The site on this target, a bacterial DUF192 domain-containing protein, mixes aromatic and aliphatic side chains on β-strands with loop backbone and scattered charges. A nanobody has to cover the greasy parts without crowding them or stranding polar groups away from water. Every structure and binding change here comes from a computer model's assessment of the interface, not from measurement.

The target sequence is: MTMRFDAVVSVRFLQSAEGGRRTDIVGQVYACPLFVAGRVFACRVLLQEGRAVLGESYELPVAFLFPEDALAVANVGEGVSLWEGRTIARGRILRVAWRRLQE

The starting nanobody is: EVQLVESGGGLVQPGGSLRLSCTTSTSLASFNILGWYRQAPGKQRELVASIMSYGYTFYADSMKGRFTISRDNARNTVFLEMNNLTTEDTAVYYCNAVRIGRSLEETNYWGQGTQVTVSS

The two are predicted to dock like this:
């Protein structure tokens, strides 16, 4: 069950009243843009519970489509947001993995 | 200063097609999000489609399958292809560009709009 991922983010999904999604996300993997440090990156997040409930917080493993570009700016503590036509979650980079593996 | 100029609007019959263009005064790469919004008389401005700097596209549900957003970075131009138009698509269409700051603050830039009228 080990999944390869580039970072872990701690995010809270916005409620609909806050401008977030209208419904919970259902699925094990959710693909979306991720914003960090004024940049946007394609990513997939792992929903370990098979869903993300609006208003709830999660620690989500993240895999970037282009990890080298994203990891250049995705430092621990940097603010992040997830986007689907609008901001749907906000939080911070919690951990970074694989940063120096490709020598 | 950032300027966005729309073109391609006009009068078209139901079932017809139209291609909108938006030319920016700066490189498209300087924006995180590019998109089209529309506003019909008496209604609020609504998102039609967005395209990210890396090519990801998003469409409002009512536009899926009929509209296509694209970009040409060499010409600093964003396009909206609109097919199978109905009178409900009549609106002013606005080009939008967004820069996201390091603290994730959004700066929005808007064009002046181009009228699309779908009428028999």

Numbering is sequential along each chain, not an antibody scheme. All edits are in the binder, and each trial is compared with the working design, the best so far.

Trial 1 combines Ile33Phe, Ser50Tyr, Met52Leu and Ile100Trp. Ile33 rests on the target's Phe35 and Trp83, Ser50 on Trp83, Met52 on both plus Pro33, and Ile100 on Phe35. The set is predicted to be strongly deleterious, and no reliable pose emerges. Three new aromatic side chains may overcrowd this patch, though no edit can be singled out.

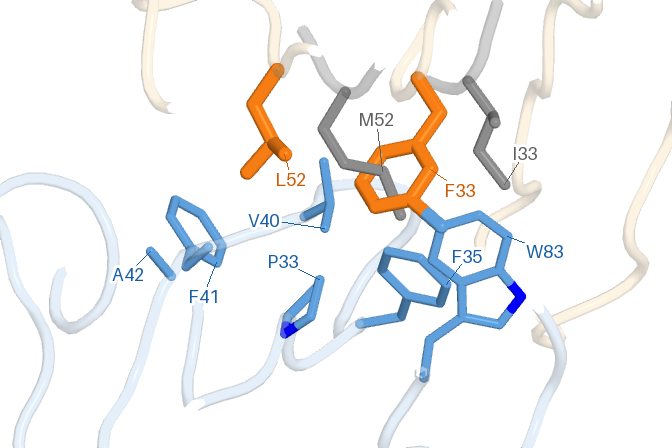
Ile33Phe and Met52Leu near target Pro33, Phe35 and Trp83, with old side chains gray, new ones orange and target residues blue. These views use one predicted model apiece and draw its polar contacts as dashes; the text goes by what most predictions agree on, which may be fewer bonds.

Trial 2 makes Asn32His and Tyr54Val. Asn32 hydrogen-bonds to the backbone of target Gly38, while Tyr54 covers the target's Val40, Phe41 and Ala42. A much weaker binder is expected, and the model cannot place it with confidence. Histidine may miss the amide's bonding geometry, or valine may cover too little.

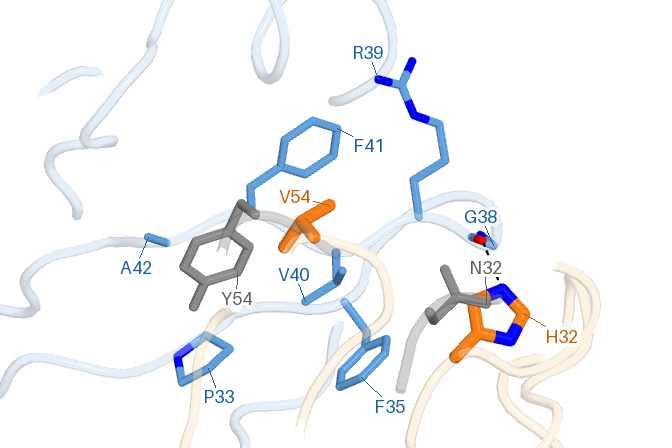
Tyr54Val and Asn32His beside target Gly38, Val40, Phe41 and Ala42.

Trial 3 is Arg102Gln alone, at a CDR3 residue that leans on target Ala37 and forms a salt bridge with target Glu78. This edit is predicted to be highly deleterious, leaving the pose uncertain. Glutamine is shorter and uncharged, so the arginine's reach, its charge or both probably matter.

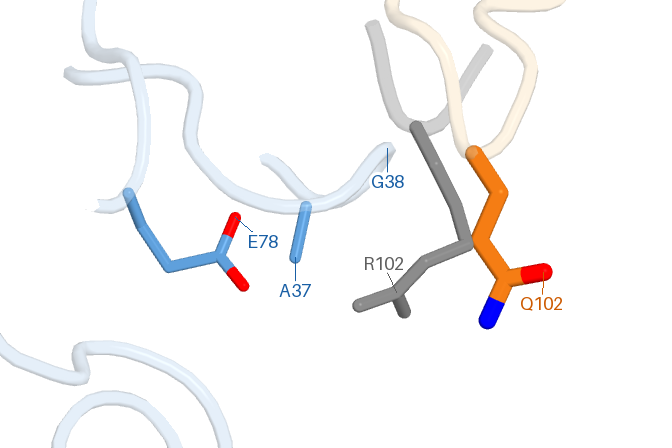
Arg102Gln near target Ala37 and Glu78, with the variant laid onto the earlier design's pose.

Trial 4 brings together Tyr54Ala, Phe58Tyr, Gly101Tyr and Leu104Phe. On the target, Tyr54 lies over Val40 to Ala42, Phe58 meets Glu84 and Gly85, Gly101 grazes Gly38, and Leu104 sits against Phe35, Val36 and Val80. The variant is expected to bind far more weakly and has no dependable pose. Lost packing in CDR2 and added bulk in CDR3 are both plausible causes.

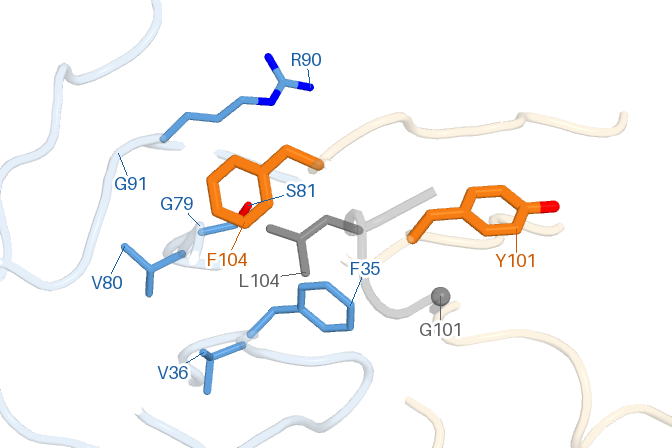
Leu104Phe and Gly101Tyr with target Phe35, Val36 and Val80.

Trial 5 pairs Tyr56Ile with Gly101Ser. Tyr56 rests on target Pro33, and Gly101 only brushes target Gly38. The pair is predicted to be strongly beneficial, and both edits enter the working design. Ile56 packs against the target's Leu65 and Phe66, binder Ile33 gains target Pro33, and Ser101 still just skims Gly38. The new hydrophobic contact is a likely contributor, but serine could also help by restraining its loop.

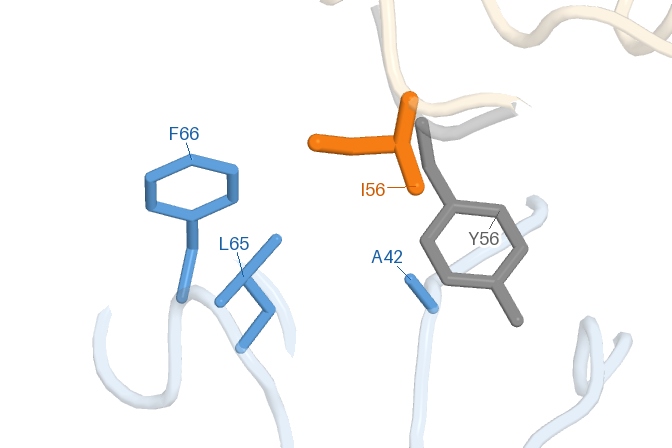
Tyr56Ile with target Ala42, Leu65 and Phe66, the old binder laid onto the new pose.

Trial 6 tries Phe58Trp. In the new working design, Phe58 lies against the target's Ala31, Cys32, Pro33 and Ala42. The result is expected to be a much weaker binder. The pose shifts, putting Trp58 on target Trp83, Glu84 and Gly85. Binder Met52 picks up Trp83, but binder Asn32 and Ile33 lose target Val40, and Ile33 also loses Pro33. The indole seems too large for the phenyl ring's place.

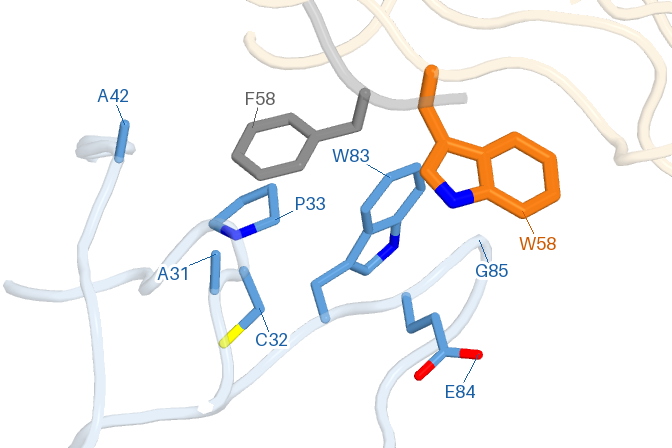
Phe58Trp between target Ala31, Cys32, Pro33 and Ala42 and target Trp83, Glu84 and Gly85.

Trial 7 makes Met52Glu and Ile56Leu. Met52 now contacts the target's Pro33, Val40, Phe41 and Ala42, and Ile56 its Leu65 and Phe66. Together the edits are predicted to be severely deleterious. The binder adopts a different pose, with Glu52 on target Phe35 and Leu56 lacking a steady partner. Burying a carboxylate on a nonpolar surface is the likelier problem, although leucine's altered branching may contribute.

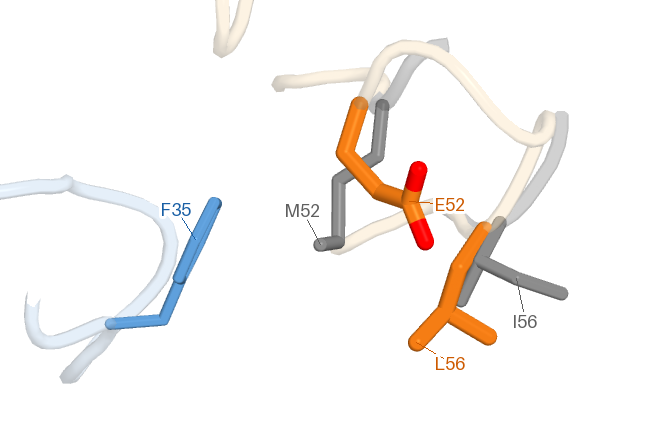
Met52Glu and Ile56Leu with target Phe35, the old binder laid onto the new pose.

Trial 8 combines Ile33Phe, Ser50Phe, Ser101Leu and Leu104Gly. Ile33 touches the target's Pro33, Phe35, Val40 and Trp83; Ser50 meets Trp83; Ser101 grazes Gly38; and Leu104 covers Phe35, Val36, Gly79 and Val80. Far weaker binding is expected, with no convincing complex. As in trial 1, rings at binder positions 33 and 50 may crowd the interface, and glycine also gives up the leucine's packing.

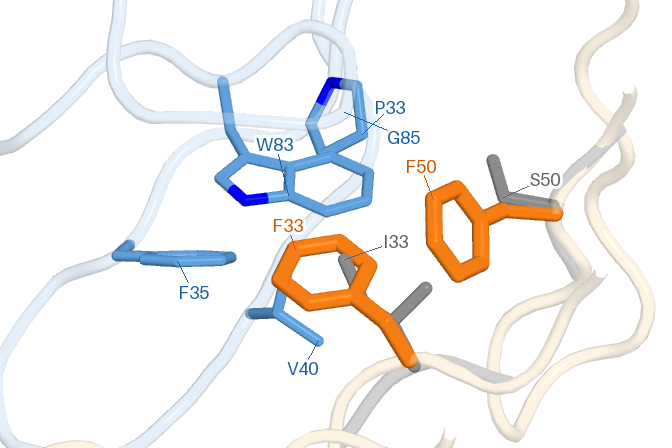
Ile33Phe and Ser50Phe near target Phe35 and Trp83, with the variant laid onto the earlier design's pose.

In trial 9, Ile33Leu accompanies Arg102Phe. Ile33 occupies the same hydrophobic patch, while Arg102 here rests on target Ala37 without a steady salt bridge. The pair is predicted to be strongly deleterious, and the pose is unresolved. Losing the arginine is suspect after trial 3, but binder position 33 may also need a β-branched shape.

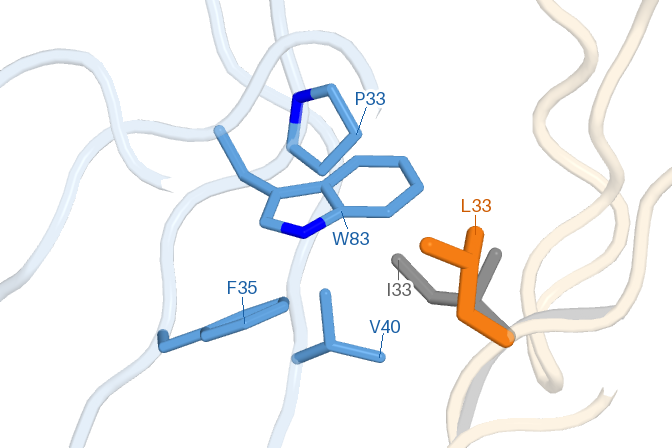
Ile33Leu among target Pro33, Phe35, Val40 and Trp83, with the variant laid onto the earlier design's pose.

Trial 10 makes Ile56Val, Ser101Tyr, Arg102Glu and Leu104Ile. Ile56 contacts the target's Leu65 and Phe66, Ser101 skims its Gly38, Arg102 meets its Ala37, and Leu104 covers its Phe35, Val36, Gly79 and Val80. This is expected to be a far weaker binder, and the model finds no trustworthy placement. Repulsion between the new glutamate and target Glu78 is one possible reason, and bulk at binder position 101 another.

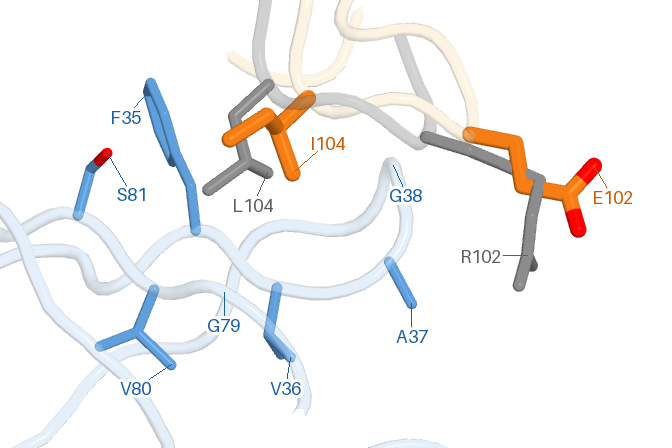
Leu104Ile and Arg102Glu near target Phe35, Val36, Ala37 and Val80, with the variant laid onto the earlier design's pose.

Trial 11 is the single edit Val98Leu, at a CDR3 residue that hardly reaches target Trp83. It is predicted to be beneficial and joins the working design. Leu98 packs on the target's Phe35 and Trp83, while binder Ile100 gains target Arg39 and Val40 and binder Leu104 loses target Gly79. The extra carbon probably closes a gap beside the aromatic pair.

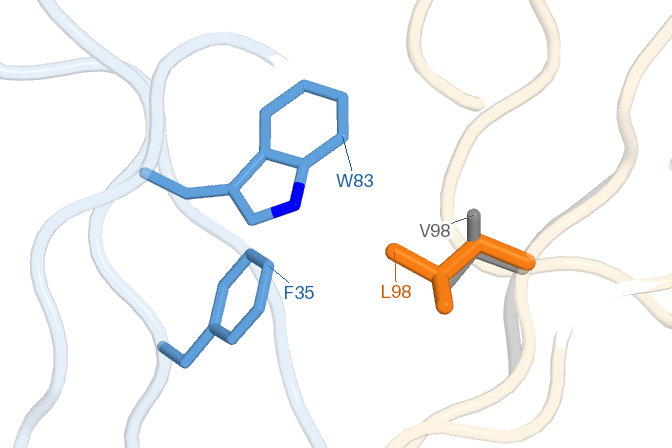
Val98Leu against target Phe35 and Trp83.

Trial 12 pairs Ile56Val with Phe58Leu. Ile56 sits on the target's Leu65 and Phe66, and Phe58 on its Ala31, Cys32, Pro33 and Ala42. The change is predicted to be neutral, so the working design stands. Val56 keeps only Leu65 and Leu58 only Pro33; binder Ile33 loses Pro33, and binder Met52 loses target Phe41. Smaller hydrophobic residues seem tolerated, though the contacts do not explain why the losses cost so little.

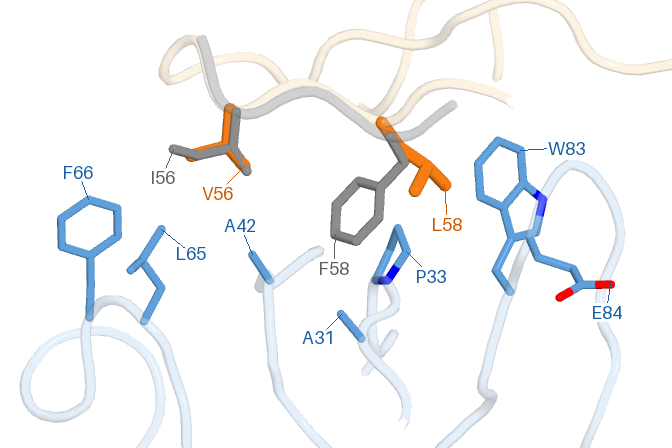
Phe58Leu and Ile56Val with target Pro33, Ala42, Leu65 and Phe66.

Trial 13 combines Asn32His, Ile56Tyr, Phe58Asn and Leu98Ala. Asn32 bonds to the target's Gly38 backbone and touches its Val40, Ile56 and Phe58 hold the contacts they had going into trial 12, and Leu98 lies on target Phe35 and Trp83. A large deleterious effect is predicted, without a credible pose. Asn58 and Ala98 both remove hydrophobic surface, and histidine may again disturb the backbone bond.

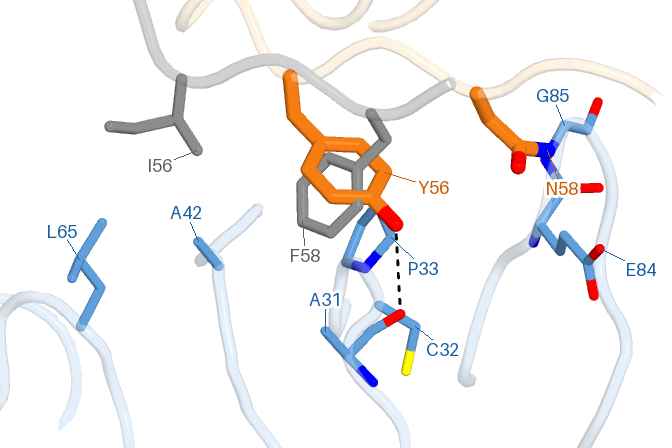
Ile56Tyr and Phe58Asn near target Cys32, Pro33, Ala42 and Leu65.

Trial 14 repeats Asn32His, Phe58Asn and Leu98Ala, at residues with those same contacts, and adds Tyr54Arg. Tyr54 now only grazes target Asp69. The expectation is again a much weaker binder with an uncertain pose. Keeping Ile56 and placing a positive charge near the aspartate do not rescue it, which casts suspicion on the shared edits without separating them.

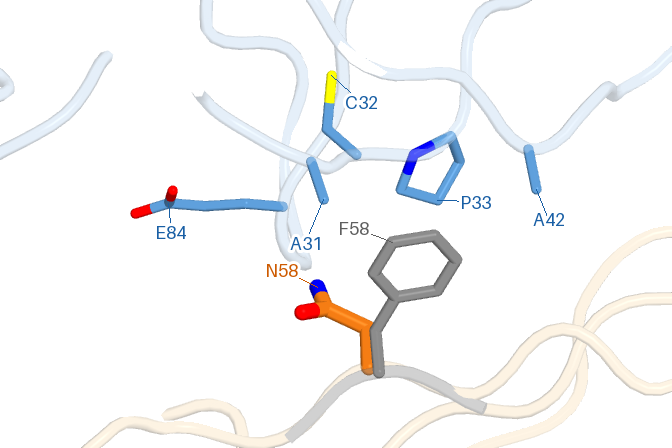
Phe58Asn near target Cys32, Pro33 and Ala42, with the variant laid onto the earlier design's pose.

Trial 15 makes Met52Ile, Ile56Tyr, Phe58Tyr and Ile100Val. On the target, Met52 touches Pro33 and Val40 to Ala42; Ile56 touches Leu65 and Phe66; Phe58 covers Ala31 to Pro33 and Ala42; and Ile100 meets Phe35 and Gly38 to Val40. The combination is predicted to be neutral and is not kept.

Ile52 retains only target Ala42, and Val100 only Phe35 and Gly38. Tyr56 packs on target Ala42 and Leu65, while Tyr58 lies on Cys32 and Pro33 and hydrogen-bonds to the Cys32 backbone. Binder Tyr54 gains target Phe66 and a hydrogen bond to Asp69, and binder Leu104 regains Gly79. Against that, binder Ile33 loses Pro33, and binder Gln44 loses a hydrogen bond to target Arg22. Gains and losses apparently cancel, and tyrosine at 56 or 58 is not ruinous in this setting.

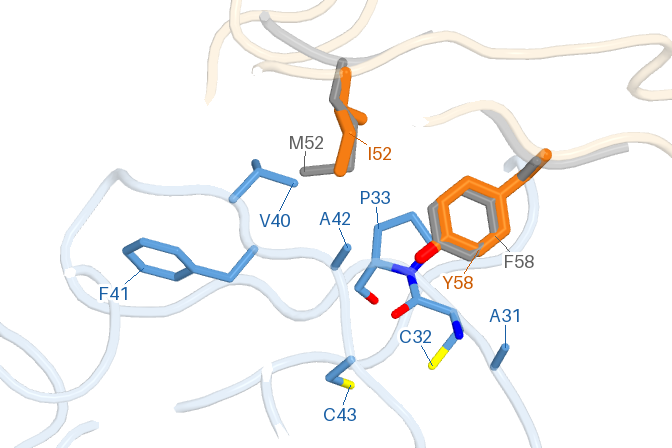
Phe58Tyr and Met52Ile with target Cys32, Pro33, Val40 and Ala42.

Trial 16 combines Ser50Tyr, Tyr54Gln, Ile56Met and Glu106Tyr. Ser50 meets target Trp83, Tyr54 brushes its Asp69, Ile56 contacts its Leu65 and Phe66, and Glu106 touches its Phe35 and hydrogen-bonds to its Thr87. These edits are predicted to be highly deleterious, and no pose is well supported. A ring at binder position 50 may again find too little room, or the bond to Thr87 may be missed.

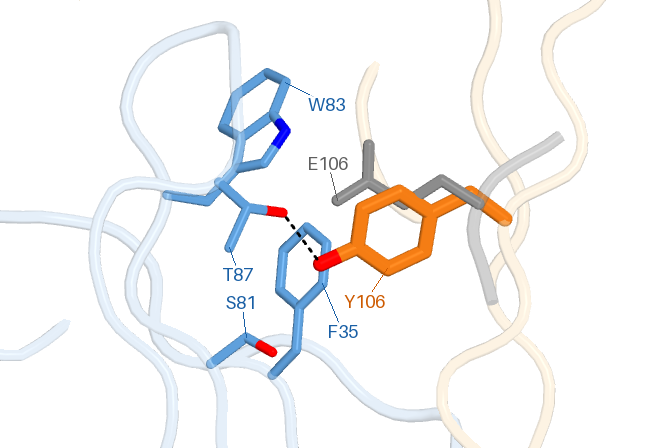
Glu106Tyr near target Phe35, Trp83 and Thr87.

Trial 17 pairs Asn32Asp with Tyr54Trp. Asn32 bonds to the target's Gly38 backbone and rests on its Val40, and Tyr54 lightly touches its Asp69. The variant is expected to be a far weaker binder, and its placement is doubtful. Aspartate cannot donate a hydrogen bond as the amide can, and tryptophan adds bulk, so either could be responsible.

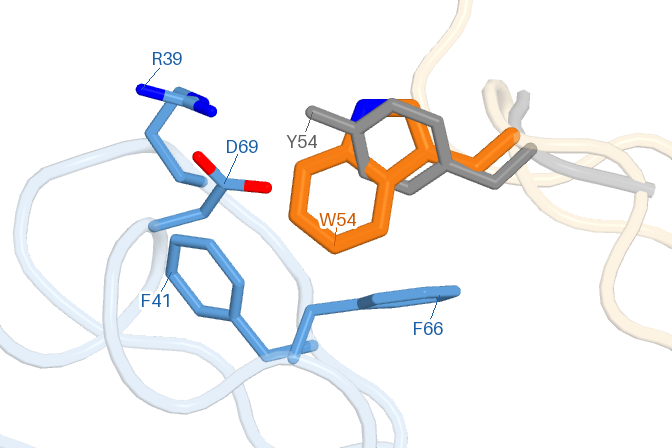
Tyr54Trp with target Arg39, Phe41, Phe66 and Asp69.

Trial 18 makes Ala29Ser, Ile33Val, Met52Ile and Ser53Pro. Ala29 and Ser53 have no steady target partners. Ile33 contacts the target's Pro33, Phe35, Val40 and Trp83, and Met52 its Pro33, Val40, Phe41 and Ala42. A stronger binder is expected, and all four edits are kept.

Val33 holds target Phe35, Val40 and Trp83, Ile52 holds Val40 and Ala42, Pro53 grazes Val40, and Ser29 still lacks a steady contact. Binder Tyr54 gains target Phe66 and a hydrogen bond to Asp69, while binder Phe58 loses target Ala31 and binder Ile100 loses Val40. Tyr54 makes the same gains in trial 15, which also has Ile52, so that edit may help position it. Proline may stiffen CDR2, but no edit is isolated.

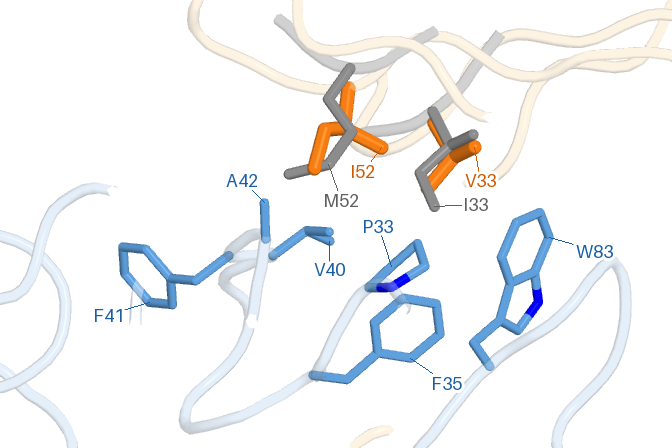
Ile33Val and Met52Ile among target Phe35, Val40, Ala42 and Trp83.

This last variant is the overall best, carrying Ala29Ser, Ile33Val, Met52Ile, Ser53Pro, Tyr56Ile, Val98Leu and Gly101Ser. It has a confidently modelled interface and is expected to be a much stronger binder than the starting nanobody.

Its sequence is: EVQLVESGGGLVQPGGSLRLSCTTSTSLSSFNVLGWYRQAPGKQRELVASIIPYGITFYADSMKGRFTISRDNARNTVFLEMNNLTTEDTAVYYCNALRISRSLEETNYWGQGTQVTVSS

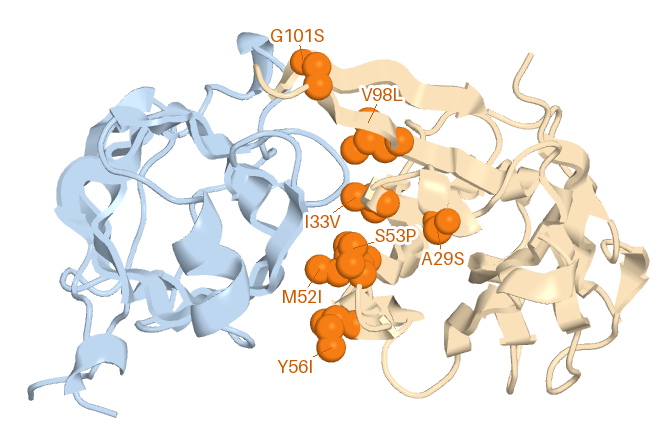
The final complex, with the target pale blue, the binder pale orange and side chains that differ from the start as orange spheres.

The predictions favor a binder that covers the target's Phe35 and Trp83 with aliphatic side chains of fitted size: a β-branched residue at 33, leucine at 98, isoleucine at 100 and leucine at 104, which extends to target Val36 and Val80. A small serine at 50 and framework Leu47, on target Gly85, complete this face. In CDR2 they favor Ile52 on target Val40 and Ala42, Ile56 on Leu65 and Phe66, and Phe58 on Cys32, Pro33 and Ala42, with some latitude among hydrophobic residues at 56 and 58.

Around this core, the favored polar pairs are binder Asn32 with the target's Gly38 backbone, framework Tyr37 with its Gly85 backbone, Tyr54 with its Asp69, Arg102 with its Glu78, and Glu106 with its Thr87. The clearest things to avoid, each tested alone, are tryptophan at 58 and trading Arg102 for glutamine. On the weaker evidence of combined edits, the predictions also disfavor rings at 33 and 50, bulk at 101, a carboxylate at 52, asparagine at 58, and replacing Asn32, Tyr54 or Leu104.